# Nanobody substitutions against a 2'-5' RNA ligase family protein

The target is a 2'-5' RNA ligase family protein from Actinoplanes, possibly one domain of it. Every structure and effect on binding here is computed, not measured.

Target sequence: MPHGLVLLPDHPTHDRLTVLATTIAGPAPINTLGPHAPAHVSILHFTGGDPDRIRTRAATRTIKVKPIGLLYAHLAPGDYYVPQGGVYFGLELVRRPALDDLHQAALEWVKEAGAEPLGAVGDDYRPHITLGVTNQPALPDLAEVPTGEIEVTLAFGELGPYGTFPGLAPIVG

Starting nanobody: QVQLVESGGGLVQAGGSLRLSCAASGSDDIIYLMGWYRQAPGKQRELVAAITESGVTAYADSVKGRFTLSRDNAKNTVYLQMNSLKPEDTAVYYCNVKARGYYWGQGTQVTVSS

Predicted structure:
């Protein structure tokens, strides 16, 4: 079972991002935001080792992130995160020092716990807010795309496919 | 399993109004997103409107100002008030909800005559 060290926005921000995700997902959504699929910034995904050692290091932290724009990635079937493939989409973020420091720290923690990183790491790390996966993305109104800073808080849990976190409390209104 | 009951479609003259409703039942899961898509013959299905459980809405540009989406959380029911209907609004309208997964209605025909 993979695990994720992530950053979560507050509930009102999650709701606004849910509307954006619904618009971009278009006519053929595979999965988007929901109570078990929070809007989130992945710091690092990993597998194996001792995840509880990483959980104890992931003390509550709050930072601000800044969107650059929309990010799309076409993923083939068989990916650990998007098993059926599809168009993964999110909000790309400026790789600020606070965010980079968390990513680098997480890489150290994963190594110390005997775990293995998943996905793009180091210089290849592209921080973004996960919004969803779709077969047919649609263009949103540009006014709906956030440009201001977003406050996010560190969290840790088991990672399900399509950006689900079965071990985190559901986001409800 | 979530079950969806759609109603309110039909034939209407241009400039007229219709109100669609969709009631969701049969699930203990929270239904956090409800809305409507539509598909005209020969076209792709498109989002019409969606609403979160807290009342945050999205609308397609083509319907803004004419359609109003509202939600009754106690009844797990979503309502689409469609005003100033145009022939271009002619389509099959599908209720959609997101709980643990996606659920789709069978669709209801809306036909707007000239």

Numbering is sequential along each chain, without an antibody scheme. The binder starts against a target helix and the stretch following it. In CDR1, Y32 rests on target T18, G34 and P35, and L33 on target T22. In CDR2, S54 hydrogen-bonds to target D15, while V56 and A58 cover target V19. In CDR3, K98 and Y102 hydrogen-bond to target strand residues N31 and T32, respectively. Framework residues Y37, R45 and L47 add contacts around target T22, G26 and P27.

Each design is compared with the template, the best design so far.

## Design 1

The substitution is Y to F at position 102, where tyrosine lies against target P29 and hydrogen-bonds to the side chain and backbone of T32. Modeled binding appears essentially unaffected. Phenylalanine loses those bonds but packs against target P29, N31 and T32, suggesting the hydroxyl is dispensable. The template stays.

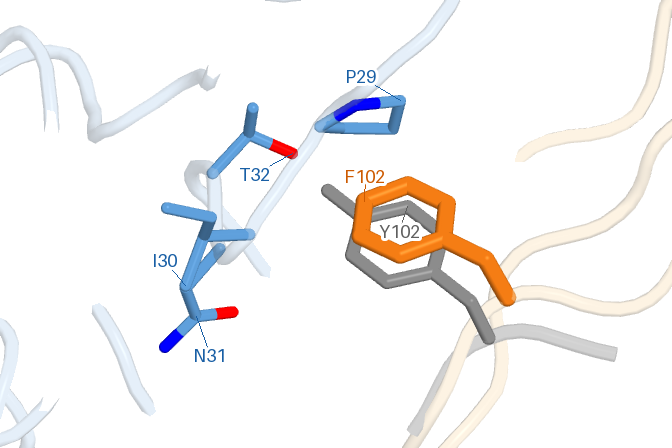
Y to F at position 102 near target P29 to T32, with the old side chain gray, the new one orange and target residues blue. Throughout, dashed lines are the polar contacts of just the one model drawn; the discussion ignores those that don't recur across predictions.

## Design 2

Binder L33, which contacts target T22, changes from L to Q. Predicted affinity falls sharply. No reliable binding arrangement emerges, so new contacts cannot be read; a polar amide may be a poor replacement for leucine's nonpolar surface.

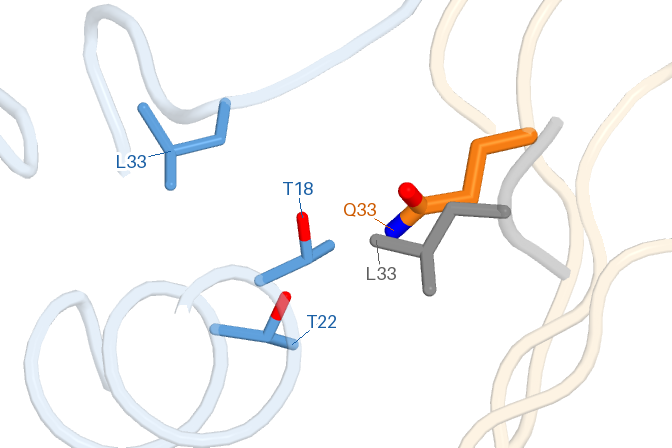
L to Q at position 33, with target T18, T22 and L33.

## Design 3

Next is Y to R at position 32, replacing the ring on target T18, G34 and P35. The target is expected to be bound far worse than by the template. The model cannot place the binder with confidence. A flexible, charged chain probably covers this shallow patch less well than a flat ring.

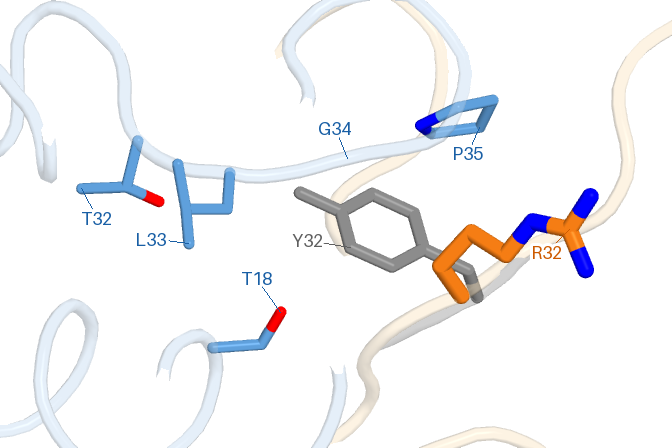
Y to R at position 32, with target T18 and T32 to P35.

## Design 4

This design has A to E at position 50, a CDR2 site that only grazes target T22. The modeled variant associates much less readily, and its orientation is uncertain. Glutamate may simply be too large here, with the added cost of burying a charge.

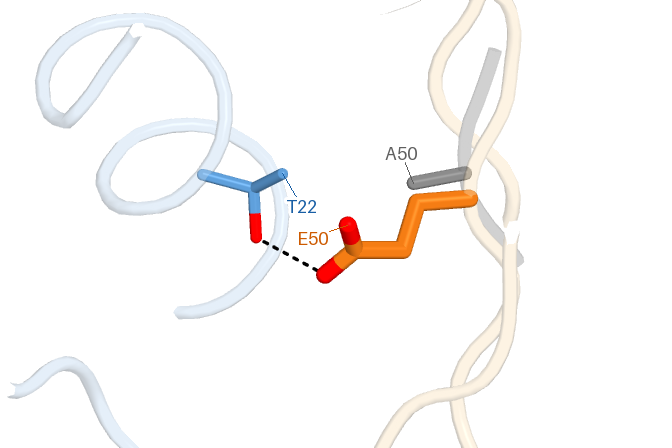
A to E at position 50, with target T22.

## Design 5

The substitution is A to E at position 58, where alanine sits against target V19. Predicted binding weakens greatly, leaving no trustworthy complex to inspect. Valine offers a carboxylate no partner, so stripping water from the charge would likely go uncompensated.

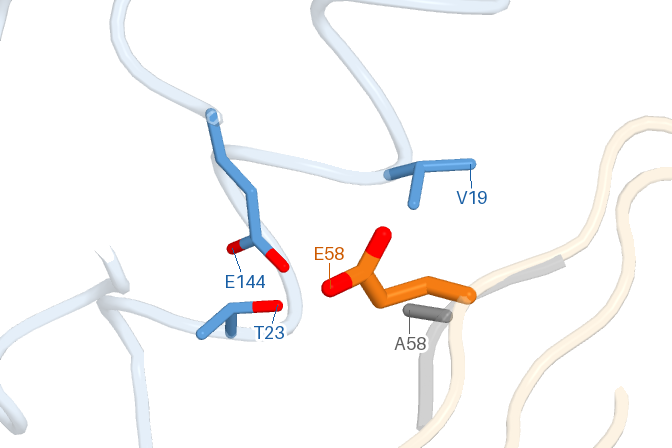
A to E at position 58, with target V19, T23 and E144.

## Design 6

Binder T52 lightly brushes target D15, T18 and V19. With T to Y at position 52, the model gives much looser binding and settles on no clear arrangement. The ring plausibly needs more room than the helix leaves. The starting design remains the template.

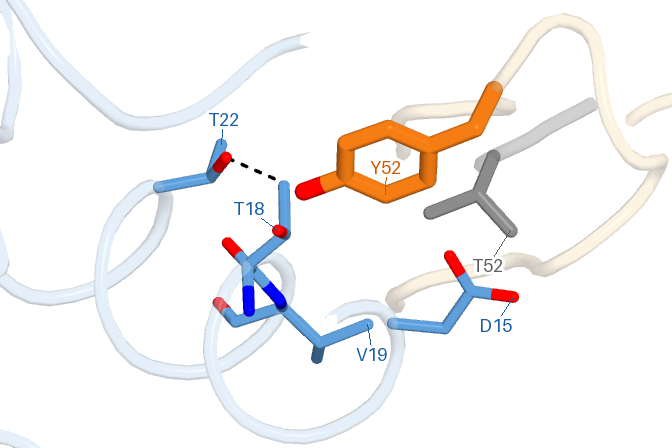
T to Y at position 52, with target D15, T18, V19 and T22.

## Design 7

Here the model carries I to L at position 30, a CDR1 site without persistent target contact. Binding appears about unchanged. Leucine just reaches target P35, and exchanging similar nonpolar side chains at the rim probably matters little. Isoleucine stays.

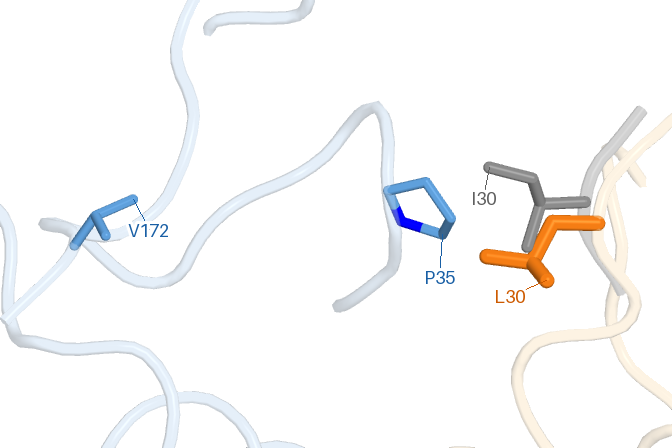
I to L at position 30, with target P35 and V172.

## Design 8

This design pairs Y to K at position 32 with Y to R at position 102, removing the rings on target T18, G34 and P35 and on target P29 and T32. Affinity is predicted to decrease. The binder's placement is uncertain, and this design alone cannot separate the two effects.

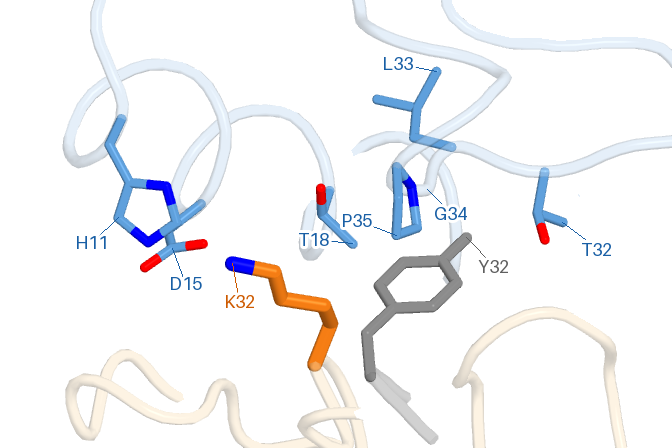
Y to K at position 32, with target residues including T18, G34 and P35.

## Design 9

Y to R at position 102 now comes alone, replacing the tyrosine at target P29 and T32. The target is predicted to be bound better, and this becomes the template.

Arginine keeps a hydrogen bond to target T32. Elsewhere, binder Y32 reaches target V172, Q44 bonds to target Q136, and R45 bonds to the target's P27 backbone. The gain may come from this wider adjustment, as the local contacts do not explain it. Lysine at 32 now looks responsible for the loss in design 8.

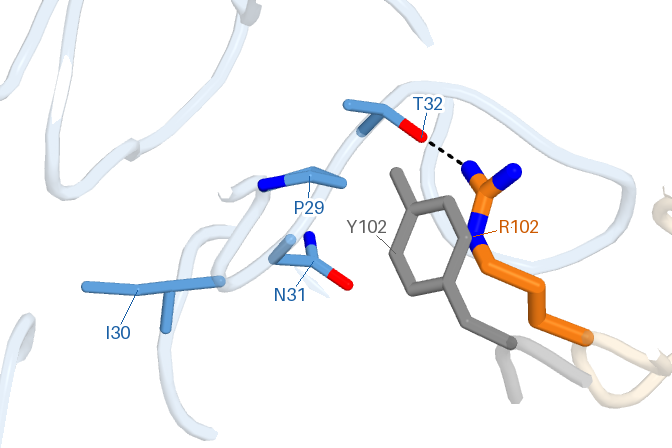
Y to R at position 102, with target P29 to T32.

## Design 10

The substitution is T to V at position 52, which in this template rests against target D15. The modeled variant associates far more readily and becomes the template.

Valine contacts both target D15 and T18. Binder L47 gains target T23 and V56 gains target R16, although Y32 loses target V172 and K98 loses target G34. Valine has threonine's shape with a methyl replacing the hydroxyl, so it likely seats against the helix without burying a polar group or crowding it as tyrosine might.

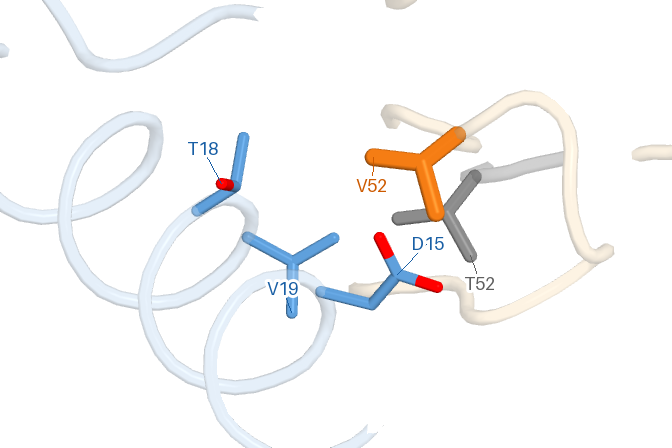
T to V at position 52, with target D15, T18 and V19.

## Design 11

E to T at position 53 accompanies R to Y at position 102. Binder E53 hydrogen-bonds to the target's G173 backbone, while R102 contacts target P29 and bonds to T32. Predicted binding improves, and both substitutions enter the template.

T53 bonds to the target's V172 backbone. Y102 regains its bonds to target T32 and packs against P29 and N31. Binder K98 bonds to target N31, and Q44 meets target P27. Removing a negative charge near the target's C-terminus may help, but neither substitution is isolated here.

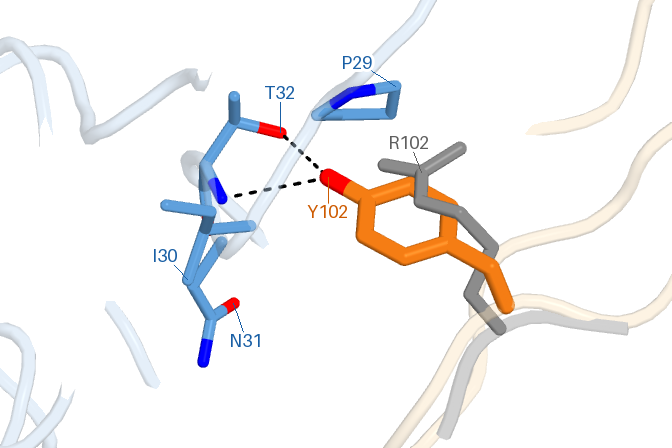
R to Y at position 102, with target P29 to T32.

## Design 12

If we introduce A to L at position 50, where alanine skims target V19 and T22, the model gives looser binding. Leucine packs against target T22, and K98 gains a bond to the target's T32 backbone. However, binder L47 loses target T22, Y32 loses packing on target H14, and Q44 loses target P27. Together with the glutamate result, this suggests a larger residue here displaces its neighbors.

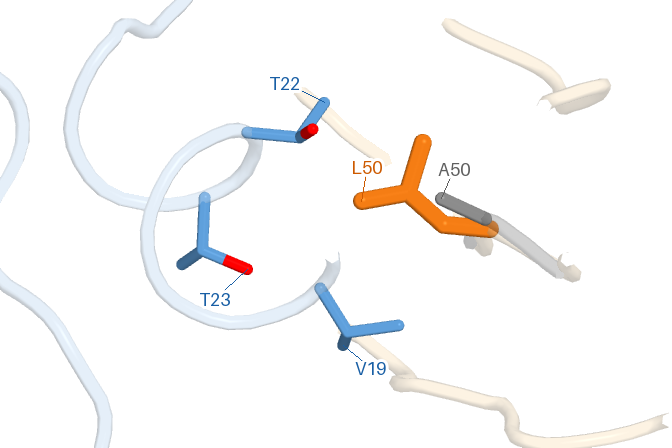
A to L at position 50, with target V19, T22 and T23.

## Design 13

This design combines I to R at position 30 with V to M at position 52. Binder I30 now lies against target P35 and V172, and V52 against target D15 and T18. Modeled binding is severely impaired.

R30 hydrogen-bonds to target H36, and M52 extends its contacts to target V19. Binder Y32 loses its bonds to target H14 and D15, bonding instead to the target's L33 backbone. Either substitution could be shifting this ring.

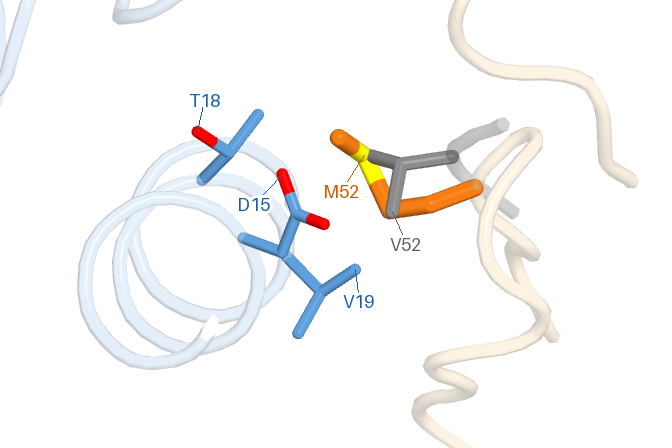
V to M at position 52, with target D15, T18 and V19.

## Design 14

Y to S at position 32 comes with K to T at position 98. Binder Y32 bonds to target H14 and D15 and covers H14, T18, G34 and P35; K98 bonds to target N31. Predicted affinity drops steeply.

S32 retains only target P35, and T98 scarcely reaches target L33. New contacts from binder D29 and R100 to target H36 do not compensate. Both replacements seem too short to reach the old partners, though their shares of the loss are unknown.

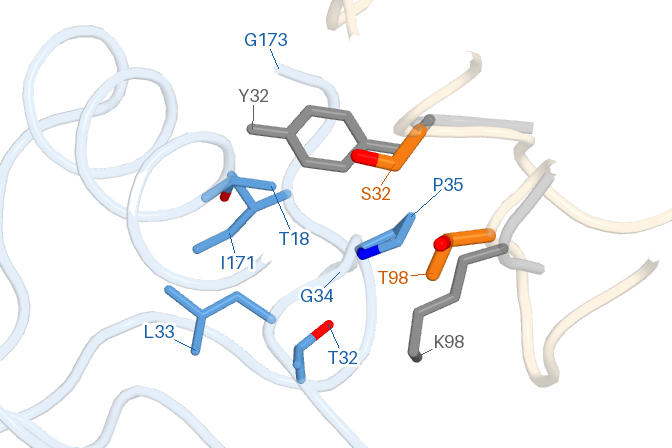
Y to S at position 32 and K to T at position 98, with target residues including T18 and T32 to P35.

## Design 15

Following L to Y at position 33, where leucine spans target T18 and T22, the target is expected to be bound far worse. Tyrosine keeps only target T22. Binder D29 and Y37 gain bonds to target H36 and the G26 backbone, respectively, while Q44 loses target P27. Since glutamine also fares badly, the site seems to need both leucine's size and its nonpolar character.

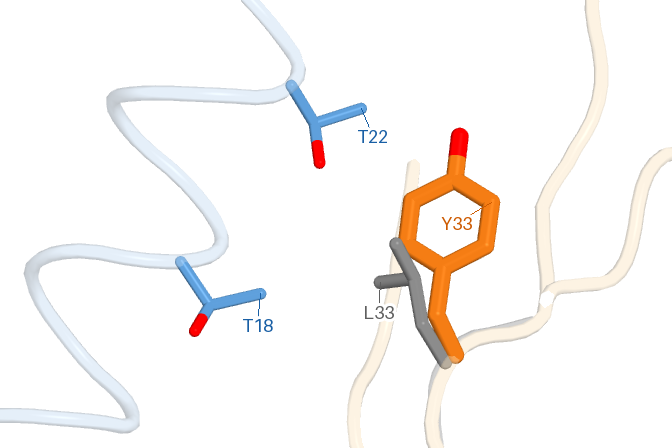
L to Y at position 33, with target T18 and T22.

## Design 16

The substitutions are V to A at position 56 and Y to V at position 102. Binder V56 covers target D15, R16 and V19, while Y102 engages target P29, N31 and T32. The modeled variant associates less readily.

A56 keeps only target D15, and V102 makes no lasting contact. Binder K98 gains backbone bonds to target T32 and L33, but lost packing at either shortened side chain probably outweighs them.

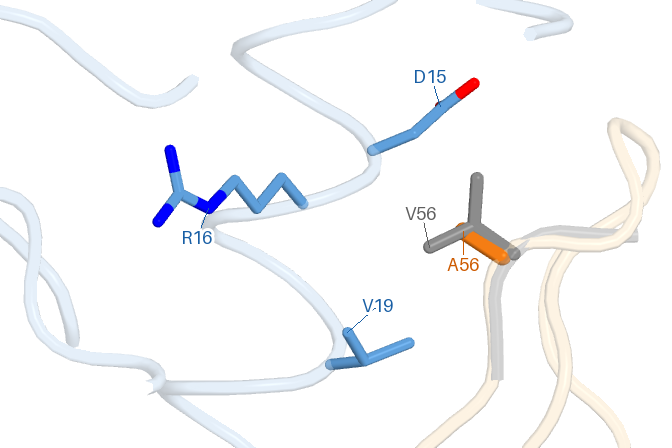
V to A at position 56, with target D15, R16 and V19.

## Design 17

Y to F at position 102 is applied to the current template, whose tyrosine contacts target P29 and N31 and bonds to T32. Predicted binding holds about steady. Phenylalanine rests against all three, again suggesting that packing can stand in for the hydrogen bonds. The template stays.

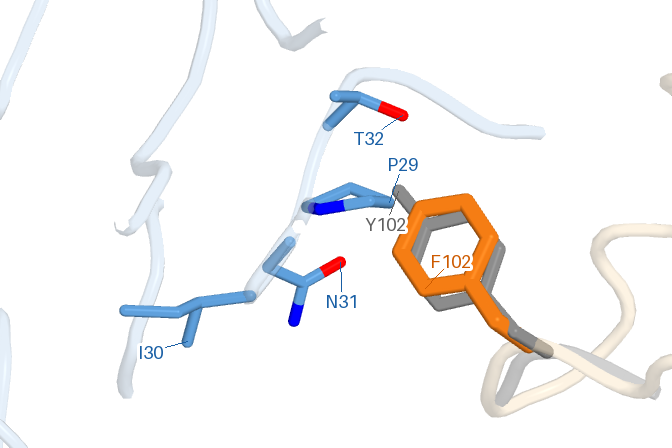
Y to F at position 102, with target P29 to T32.

## The resulting design

Design 11 is the best overall, with a confidently modeled interface and far better predicted binding than the start. It carries T to V at position 52 and E to T at position 53; position 102 is back to tyrosine.

Final nanobody: QVQLVESGGGLVQAGGSLRLSCAASGSDDIIYLMGWYRQAPGKQRELVAAIVTSGVTAYADSVKGRFTLSRDNAKNTVYLQMNSLKPEDTAVYYCNVKARGYYWGQGTQVTVSS

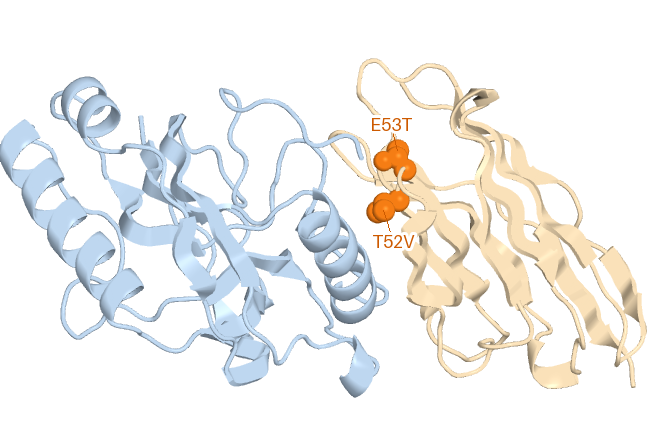
The whole complex, with the target pale blue, the binder pale orange and side chains differing from the start as orange spheres.

## What the target wants

The predictions favor compact, nonpolar side chains against the target helix from D15 to T23. Valine at binder position 52 gives the clearest gain, alongside leucine at 33, alanine at 50 and 58, and valine at 56, though the last is only altered in a pair.

They also favor tyrosine at 32, lying across target T18, G34 and P35 and bonding to H14 and D15. Position 102 accepts tyrosine, phenylalanine or arginine, all able to reach target T32. Binder T53, S54 and K98 supply hydrogen bonds to target V172, D15 and N31, and framework Q44 and K64 pair with target Q136 and D141, but their individual worth is untested.

The predictions disfavor glutamate at 50 or 58, added bulk at 33, 50 or 52, glutamine at 33, and a basic residue replacing the ring at 32. A new local contact is not enough when it comes at the expense of the fit around it.